Target sequence, a CopG family transcriptional regulator from Thermodesulfobacteriota: MASFYGVIHKTEDSDYGLSFPDLPGCITAGSSLEELEVMAKEALTLHLEGMAEDCETIPEPSNYKTIARKHEHDFDFFGITLITIATVQKRTRVNISLAEQDLILIDTAATKLGIDRSAFLVMAGKKIALEKSITHY

Starting minibinder sequence: MTFYVALKVKDDDDDYTFRATLTPKSPSKSIDYNEKFRKIVEKSEEIVELNIDELKDDDDRKIVDDEITVDGIEFDIKMKRVKRN

Co-folded model of the target and the binder:
Amino acid sequence: MASFYGVIHKTEDSDYGLSFPDLPGCITAGSSLEELEVMAKEALTLHLEGMAEDCETIPEPSNYKTIARKHEHDFDFFGITLITIATVQKRTRVNISLAEQDLILIDTAATKLGIDRSAFLVMAGKKIALEKSITHY
Amino acid sequence: MTFYVALKVKDDDDDYTFRATLTPKSPSKSIDYNEKFRKIVEKSEEIVELNIDELKDDDDRKIVDDEITVDGIEFDIKMKRVKRN
């Protein structure tokens, strides 16, 4: 489960708008609060999927007080709601070709950690990707 | 600077849900979310409506590309229909 606060804005002549302060660029709107909730879940899902595809770290959600302090004085502030989605990771099967010597090294390391080959490769790839650059020498 | 927008658009008494990803054409300063997000949502809905016949097709993997301008900032917009389970 992933949960983030959404800030709702509304004027007399507008639909409800929602944005996620912890996820810049994640926005939506709805003609009712019920519709807004549905659309907010879609927007959150879209953003987190995009971050996963780009190998970006999902930020720690801010608490209510932090969000409220920032936004409660906006002229069109309507409210704050917590949006929760199920984080179901889709698995994709890929085939890779490796030198036998490299595969032995990878499998030996995976066994030492008590995880399978796939888990080791994912962990190692994420570690390098999160260091911002894989270009060495 | 990339916006991820969920949109609900009505066509022929049916409601459709779309996802739109907006990327600025030129590098620029950060956009003030509180001042611009309504315009971004509105302009995205307008472009979805203009492309609605292509976007509402049963092929939910079809991505439609277009452009929008919001307060002088030009964006590439990629749109696709969201298919629910």
């Amino acid at each position: 489960m992933a949960s983030f606060y959404g800030v709702i804005h509304k004027t007399e002549d507008s639909d409800y708008g929602l944005s996620f302060p912890d996820l810049p660029g994640c926005i939506t709107a709805g003609s009712s609060l019920e519709e807004l909730e549905v659309m907010a879940k879609e927007a959150l899902t879209l953003h987190l999927e995009g971050m996963a595809e780009d190998c970006e770290t999902i930020p720690e959600p801010s608490n209510y007080k932090t969000i409220a302090r920032k936004h409660e004085h906006d002229f069109d502030f309507f409210g704050i709601t917590l949006i929760t989605i199920a984080t179901v990771q889709k698995r994709t099967r890929v085939n890779i070709s490796l030198a036998e010597q490299d595969l032995i090294l990878i499998d030996t390391a995976a066994t030492k950690l008590g995880i399978d080959r796939s888990a080791f490769l994912v962990m190692a790839g994420k570690k390098i990707a999160l260091e911002k650059s894989i270009t060495h020498y | 600077m990339t916006f991820y927008v969920a949109l609900k658009v009505k066509d022929d008494d049916d409601d459709y849900t779309f996802r739109a990803t907006l990327t600025p054409k030129s590098p620029s300063k950060s956009i003030d979310y509180n001042e611009k997000f309504r315009k971004i949502v509105e302009k995205s809905e307008e472009i979805v409506e203009l492309n609605i016949d292509e976007l509402k097709d049963d092929d939910d993997r079809k991505i439609v590309d277009d452009e929008i301008t919001v307060d002088g900032i030009e964006f590439d917009i990629k749109m696709k229909r969201v298919k629910r389970n």

All structures and binding outcomes described here were computed, not measured.

## Step 1: Tyr4 and Ala20

The binder received leucine in place of Tyr4 and isoleucine in place of Ala20. Tyr4, on the first strand, formed backbone hydrogen bonds with target Gly25 and Ile27 and lay against Leu46 and His47. Ala20, on the second strand, grazed target Leu46.

Following these mutations, predicted binding was reduced, and the starting design remained the running best. Leu4 kept the backbone pairing but lost target His47, Ile20 made no lasting contact, and binder Arg19 lost its salt bridge to target Glu49. Leucine's shorter reach may have contributed, although neither mutation was tested alone.

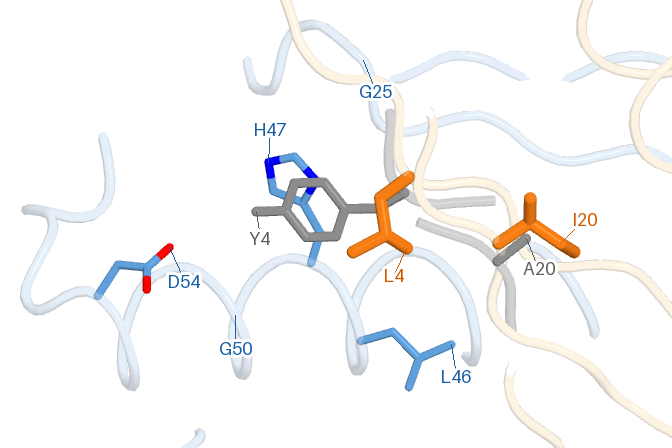
Leucine in place of Tyr4 and isoleucine in place of Ala20 (old side chains gray, new orange), with target residues including Leu46 and His47 in blue. These views use one predicted model apiece and draw its polar contacts as dashes; the text follows the consensus of the predictions, so the two can differ.

## Step 2: Tyr33

Glutamate was placed in the binder's first helix in place of Tyr33, which brushed target Gly25. The computed verdict was that binding worsened, and the mutation was dropped. Glu33 found no stable partner, the binder shifted, and its Tyr4 and Arg19 lost contacts with target Leu46 and Glu49, respectively. The aromatic ring may have helped seat the helix in a way that a charged side chain could not.

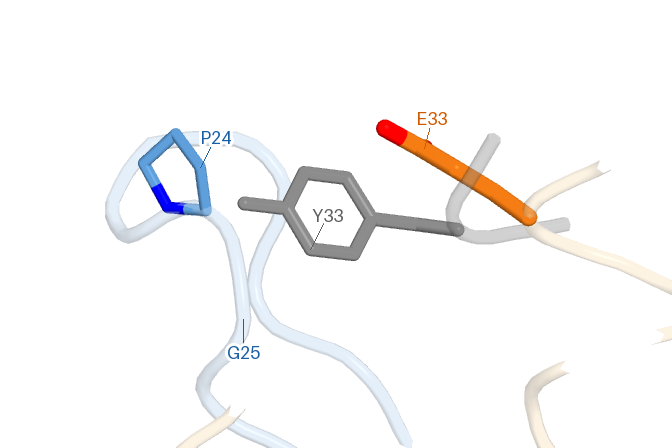
Glutamate in place of Tyr33, with target Pro24 and Gly25.

## Step 3: Lys8 and Arg84

The binder received tyrosine in place of Lys8 and glutamate in place of Arg84. Lys8, on the first strand, lay against target Met39 and formed a salt bridge with Glu35; Arg84, in a loop, had no regular partner.

With both mutations, the binder was predicted to bind far less tightly, and neither was kept. No reliable binding arrangement emerged, so contacts could not explain the loss.

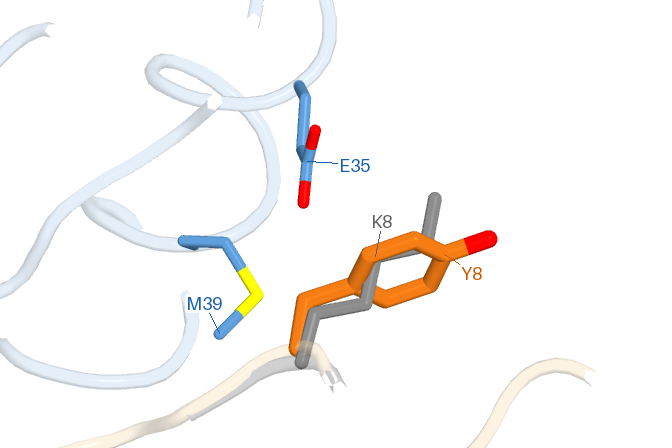
Tyrosine in place of Lys8, with target Glu35 and Met39.

## Step 4: Arg19

Tyrosine was tried in place of binder Arg19, a second-strand residue that rested on target Leu46 and paired with the charge of Glu49. Predicted binding after this mutation was far worse than that of the running best, and arginine stayed. The binder could not be placed with confidence. A long, positive side chain plausibly suited this acidic target helix better than a neutral ring.

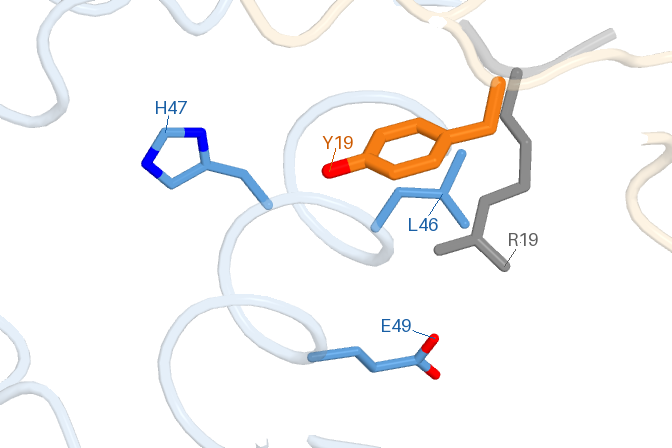
Tyrosine in place of Arg19, with target Leu46, His47 and Glu49.

## Step 5: Tyr4

Arginine was tried in place of binder Tyr4, whose ring lay against target Leu46 and His47. Following this mutation, predicted binding was enhanced, and the design became the running best.

Arg4 preserved those contacts and the backbone pairing with target Gly25 and Ile27. It also reached target Gly50, hydrogen-bonded to His47 and formed a salt bridge with Asp54. Its hydrocarbon stem probably replaced the packing of the ring, while its charged tip engaged polar partners along the target helix.

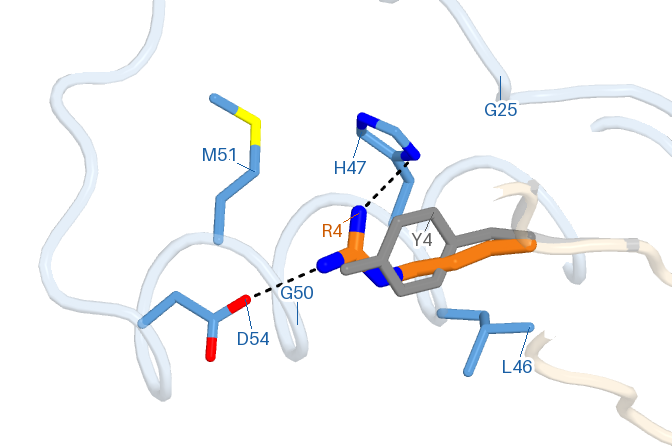
Arginine in place of Tyr4, with target Leu46, His47, Gly50 and Asp54.

## Step 6: Leu7 and Lys8

The binder's first strand received phenylalanine in place of Leu7 and leucine in place of Lys8. Leu7 grazed target Met39, while Lys8 contacted both Met39 and Glu35.

The predicted verdict was weaker binding, and the pair was discarded. Phe7 only brushed target Thr28 and Met39, Leu8 lost Glu35, and binder Ala6 lost its backbone hydrogen bond with target Ile27. The bulkier ring may have disturbed strand pairing, but this step did not separate the two mutations.

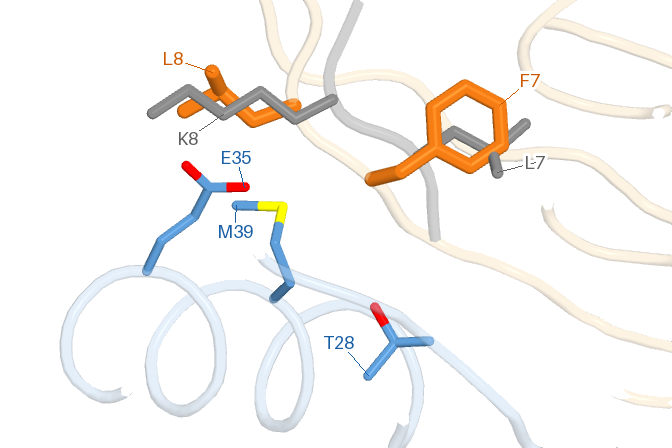
Phenylalanine in place of Leu7 and leucine in place of Lys8, with target Thr28, Glu35 and Met39.

## Step 7: Met1

Glutamine was tried in place of Met1, which touched target Pro24 from the binder's amino terminus. With this mutation, the binder was predicted to bind about as tightly, and methionine stayed. Gln1 kept the contact and added a hydrogen bond to the Pro24 backbone. At a chain end, such a bond may gain little over bonding to water.

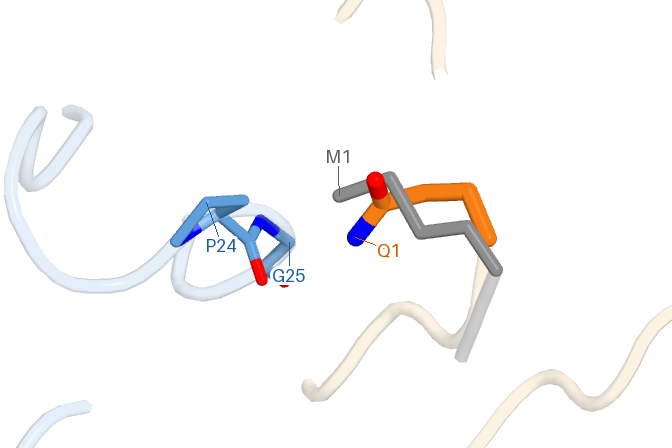
Glutamine in place of Met1, with target Pro24 and Gly25.

## Step 8: Ala6 and Val82

The binder received threonine in place of Ala6 and leucine in place of Val82. Ala6, on the first strand, bonded through its backbone to target Ile27 and Thr28 and sat against Met39, Glu42 and Ala43. Val82, in a loop, touched target Glu42.

Modelled binding was far worse than that of the running best, which was retained. Thr6 kept the backbone bonds but packed only against target Ala43, and Leu82 moved onto Leu46. Binder Arg4, Thr17 and Arg19 all lost contacts with the same target helix. A branched residue at position 6 may have crowded that helix, although Leu82 could also have contributed.

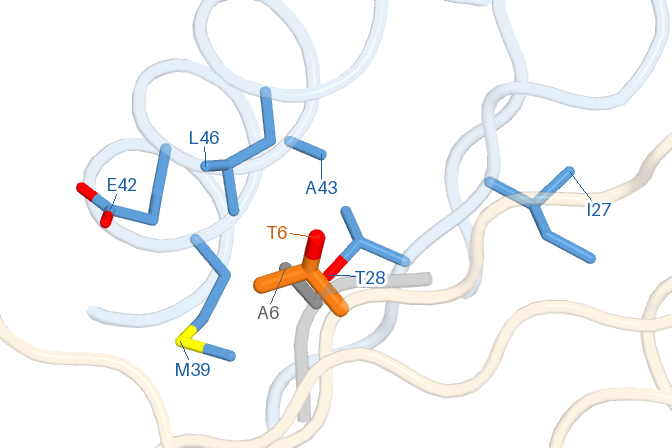
Threonine in place of Ala6, with target Ile27, Met39, Glu42 and Ala43.

## Step 9: Ala6

Tyrosine was tried in place of binder Ala6, whose methyl group faced target Met39, Glu42 and Ala43. Following this mutation, predicted binding was greatly reduced, and alanine stayed.

Tyr6 kept the backbone bonds and touched target Ala43 and Leu46, but the binder shifted. Its Arg4 came away from target Leu46 and Gly50, and its Thr17 from Met39. Together with the threonine result, this suggested room for only a very small side chain.

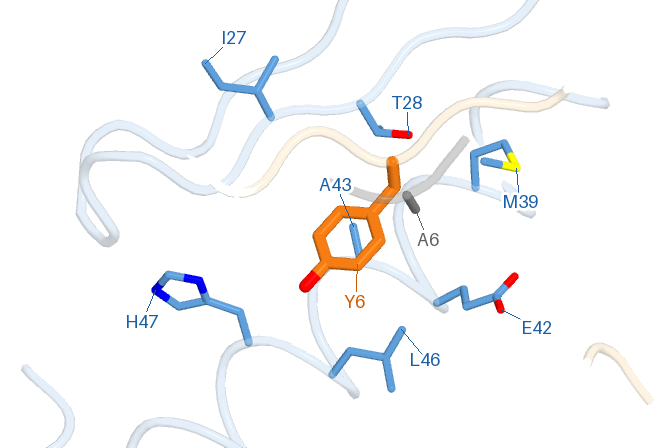
Tyrosine in place of Ala6, with target Met39, Glu42, Ala43 and Leu46.

## Step 10: Ala20

Arginine was tried in place of binder Ala20, which had only a glancing contact with target Leu46. The computed verdict was much weaker binding, and the mutation was dropped.

Arg20 had no steady target partner. Binder Leu7 gained target Thr28 and Ala29, but Phe37, Arg38 and Ile40 in the binder's helix lost interactions with target Gly17, His9 and Ile27, respectively. The effect was probably indirect, with the larger residue altering how that helix sat on the binder's own strands.

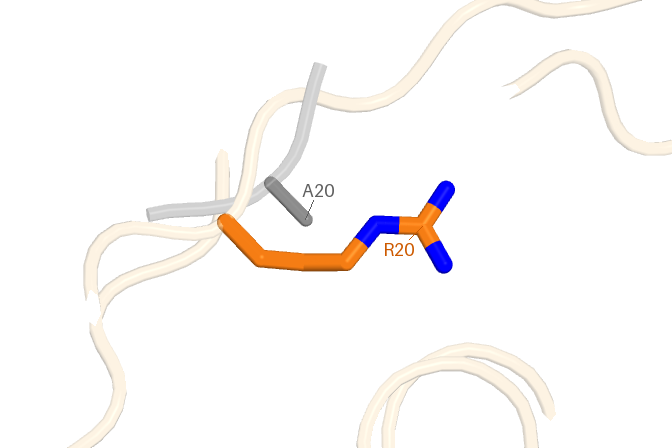
Arginine in place of Ala20, with no target residue near enough to be shown.

## Step 11: Leu7

Alanine was tried in place of binder Leu7, which lightly touched target Met39. With this mutation, the binder was expected to bind less tightly, and leucine stayed. Ala7 still grazed Met39, and binder Val41 gained a contact with target Thr28. These contacts did not explain the decline; leucine may have supported the binder's own fold.

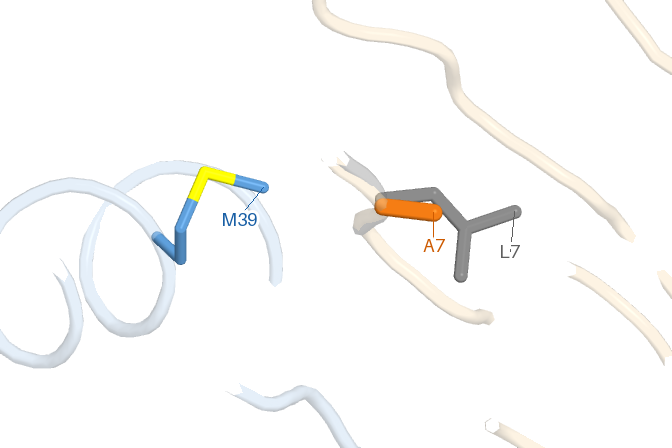
Alanine in place of Leu7, with target Met39.

## Step 12: Met1 and Asn34

The binder received asparagine in place of Met1 and phenylalanine in place of Asn34. Met1 rested on target Pro24, and Asn34, in the first helix, brushed target His71.

Predicted binding fell far below that of the running best, and neither mutation was kept. Asn1 left Pro24, Phe34 settled against target Gly25 and Ile27, and binder Arg38 lost its hydrogen bond to the target His9 backbone. The new ring may have unsettled the helix despite adding packing, but its effect was not isolated.

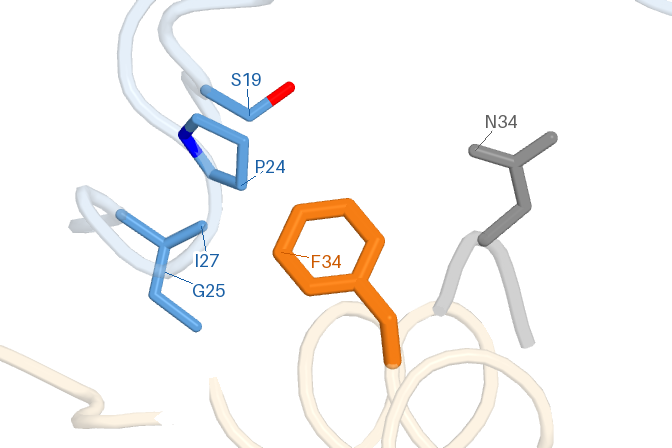
Phenylalanine in place of Asn34, with the old binder overlaid on the new pose and target Ser19, Pro24, Gly25 and Ile27 shown.

## Step 13: Lys8

Tyrosine was tried alone in place of binder Lys8, the neighbor of target Glu35 and Met39. Following this mutation, modelled binding was reduced, and lysine stayed. Tyr8 touched both residues but could not form the salt bridge, and binder Thr17 lost target Met39. The rigid ring may have fitted less well than a flexible chain; the role of the lost charge was not separable here.

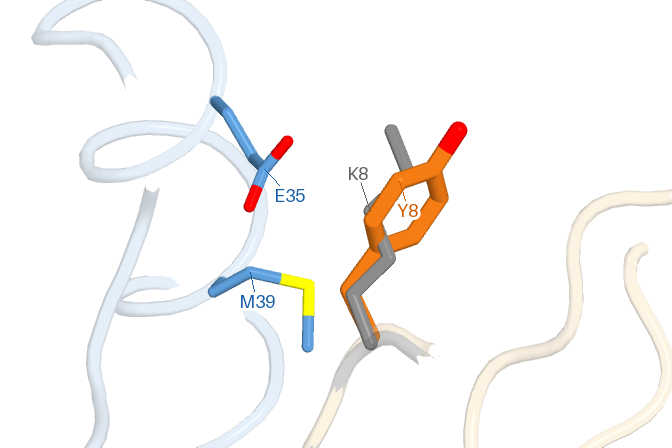
Tyrosine in place of Lys8, beside target Glu35 and Met39.

## Step 14: Phe37 and Val41

The binder's first helix received tyrosine in place of Phe37 and isoleucine in place of Val41. Both old residues lay against target Ile27, and Phe37 also touched Gly17.

The computed verdict was improved binding, and both mutations joined Arg4 in the running best. Tyr37 hydrogen-bonded to target His9 and the backbone of Gly17 and Leu18, and extended its packing to Leu18 and Ser19. Ile41 reached beyond target Ile27 to Thr28 and Ala29, and binder Phe3 gained contact with Ile27.

Each mutation added a small group while preserving existing contacts. The hydroxyl probably satisfied polar groups on the target's strands, and the extra methyl probably filled spare space. Their separate contributions were not resolved.

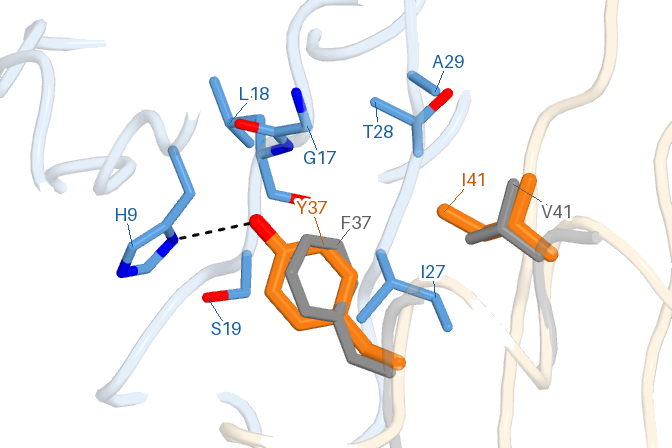
Tyrosine in place of Phe37 and isoleucine in place of Val41, with target His9, Gly17 to Ser19 and Ile27 to Ala29.

## Step 15: Asn34 and Lys83

The binder received serine in place of Asn34, which grazed target His71, and arginine in place of Lys83, a loop residue without a regular partner. With these mutations, it was predicted to bind about as tightly, and the running best stood. Neither new residue held a target contact, consistent with mild changes at the margin of the interface.

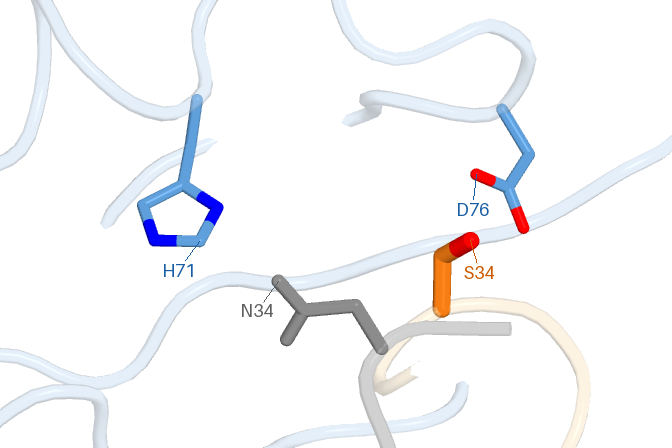
Serine in place of Asn34, with target His71 and Asp76.

## Step 16: Lys8

Leucine was tried alone in place of binder Lys8, which still touched target Met39 and formed a salt bridge with Glu35. Predicted binding was on par with that of the running best, and lysine was retained.

Leu8 packed against both residues without the salt bridge. Binder Ala6 and Thr17 lost target Met39, while binder Arg38 gained target Gly17. The charge therefore seemed dispensable, pointing to shape as tyrosine's drawback. The result also implicated Phe7 in step 6, although the surrounding design had since changed.

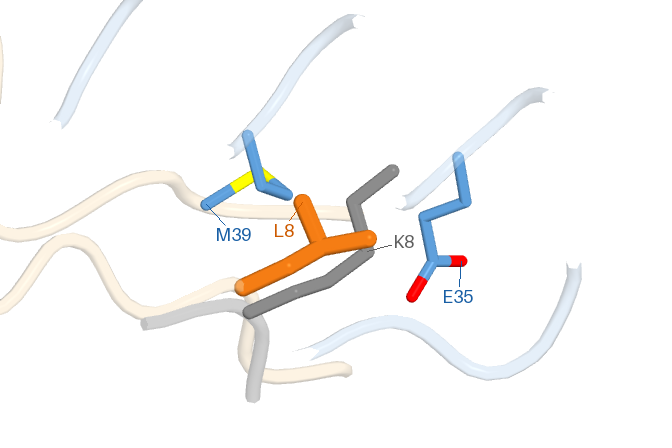
Leucine in place of Lys8, with target Glu35 and Met39.

## Step 17: Thr2

Proline was tried in place of binder Thr2, a loop residue that skimmed target Pro24 and Gly25. Following this mutation, predicted binding was essentially unaltered, and threonine stayed. Pro2 made the same faint contacts, suggesting that neither a hydroxyl nor backbone flexibility mattered much here.

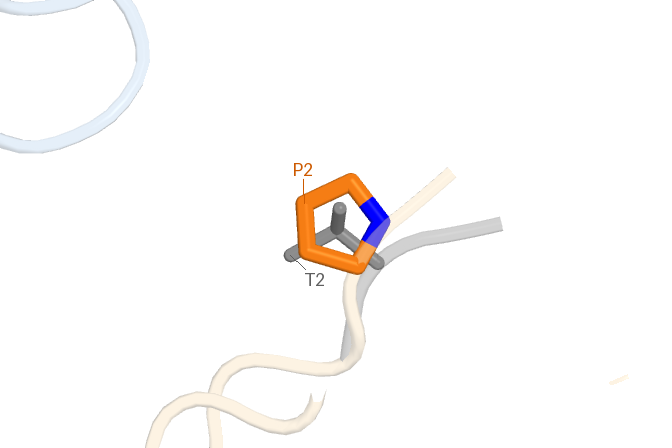
Proline in place of Thr2, with no target residue near enough to be shown.

## Step 18: Tyr37 and Val82

The binder received serine in place of Tyr37 and phenylalanine in place of Val82. Tyr37 engaged target His9, Gly17, Leu18, Ser19 and Ile27, whereas Val82 only grazed Glu42.

The predicted verdict was that binding worsened, and the pair was discarded. Ser37 lost the hydrogen bonds and touched only target Ile27, while Phe82 remained marginal. Binder Arg38 lost its salt bridge to target Asp15, and binder Ala6 lost target Met39. Serine was probably too short to deliver its hydroxyl, though an effect of Phe82 was not excluded.

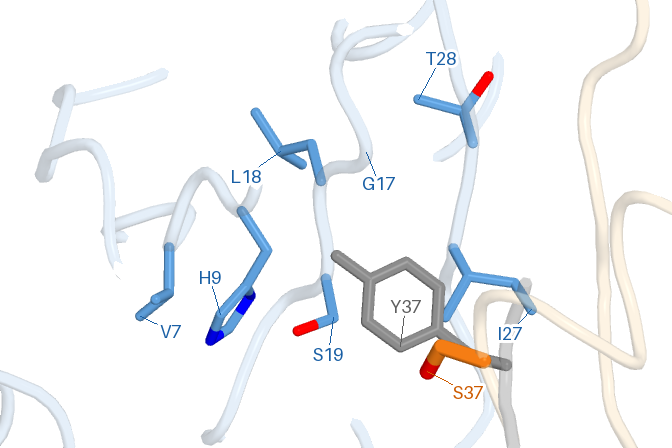
Serine in place of Tyr37, with target His9, Gly17, Leu18, Ser19 and Ile27.

## Final design and target preferences

The best design came from step 14 and carried arginine in place of Tyr4, tyrosine in place of Phe37 and isoleucine in place of Val41. Its predicted binding was far better than that of the starting design, and its interface was modelled with confidence.

Final sequence: MTFRVALKVKDDDDDYTFRATLTPKSPSKSIDYNEKYRKIIEKSEEIVELNIDELKDDDDRKIVDDEITVDGIEFDIKMKRVKRN

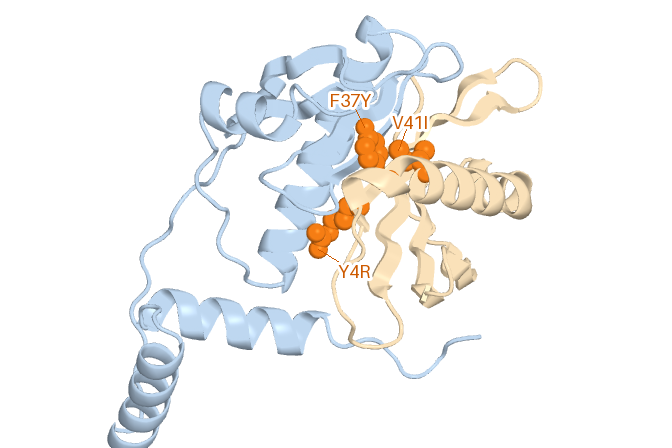
The final complex, with the target pale blue, the binder pale orange and side chains that differ from the start as orange spheres.

The predictions favored a binder strand paired with the backbone of target Gly25 and Ile27, with binder Phe3, Val5, Tyr33, Tyr37, Ile40 and Ile41 gathered around the nonpolar Ile27. Facing the target's acidic helix, they favored a small alanine at binder position 6 and long, positive side chains at 4 and 19, with Arg4 reaching target Asp54 and Arg19 reaching Glu42 and Glu49. On the binder's helix, the preferred combination was a hydrogen-bonding aromatic at 37 and isoleucine at 41, alongside Arg38, which bonded to target His9, Ser14 and Asp15 but was never varied.

Binder position 8 accepted lysine or leucine, and positions 1, 2, 34 and 83 tolerated some change without gain. The predictions disfavored larger residues at 6 and 20, tyrosine at 8 or 19, glutamate at 33 and the tested replacements of Leu7. On the weaker evidence of paired mutations, they also disfavored leucine at 4, a bulky ring at 34 and a short side chain at 37.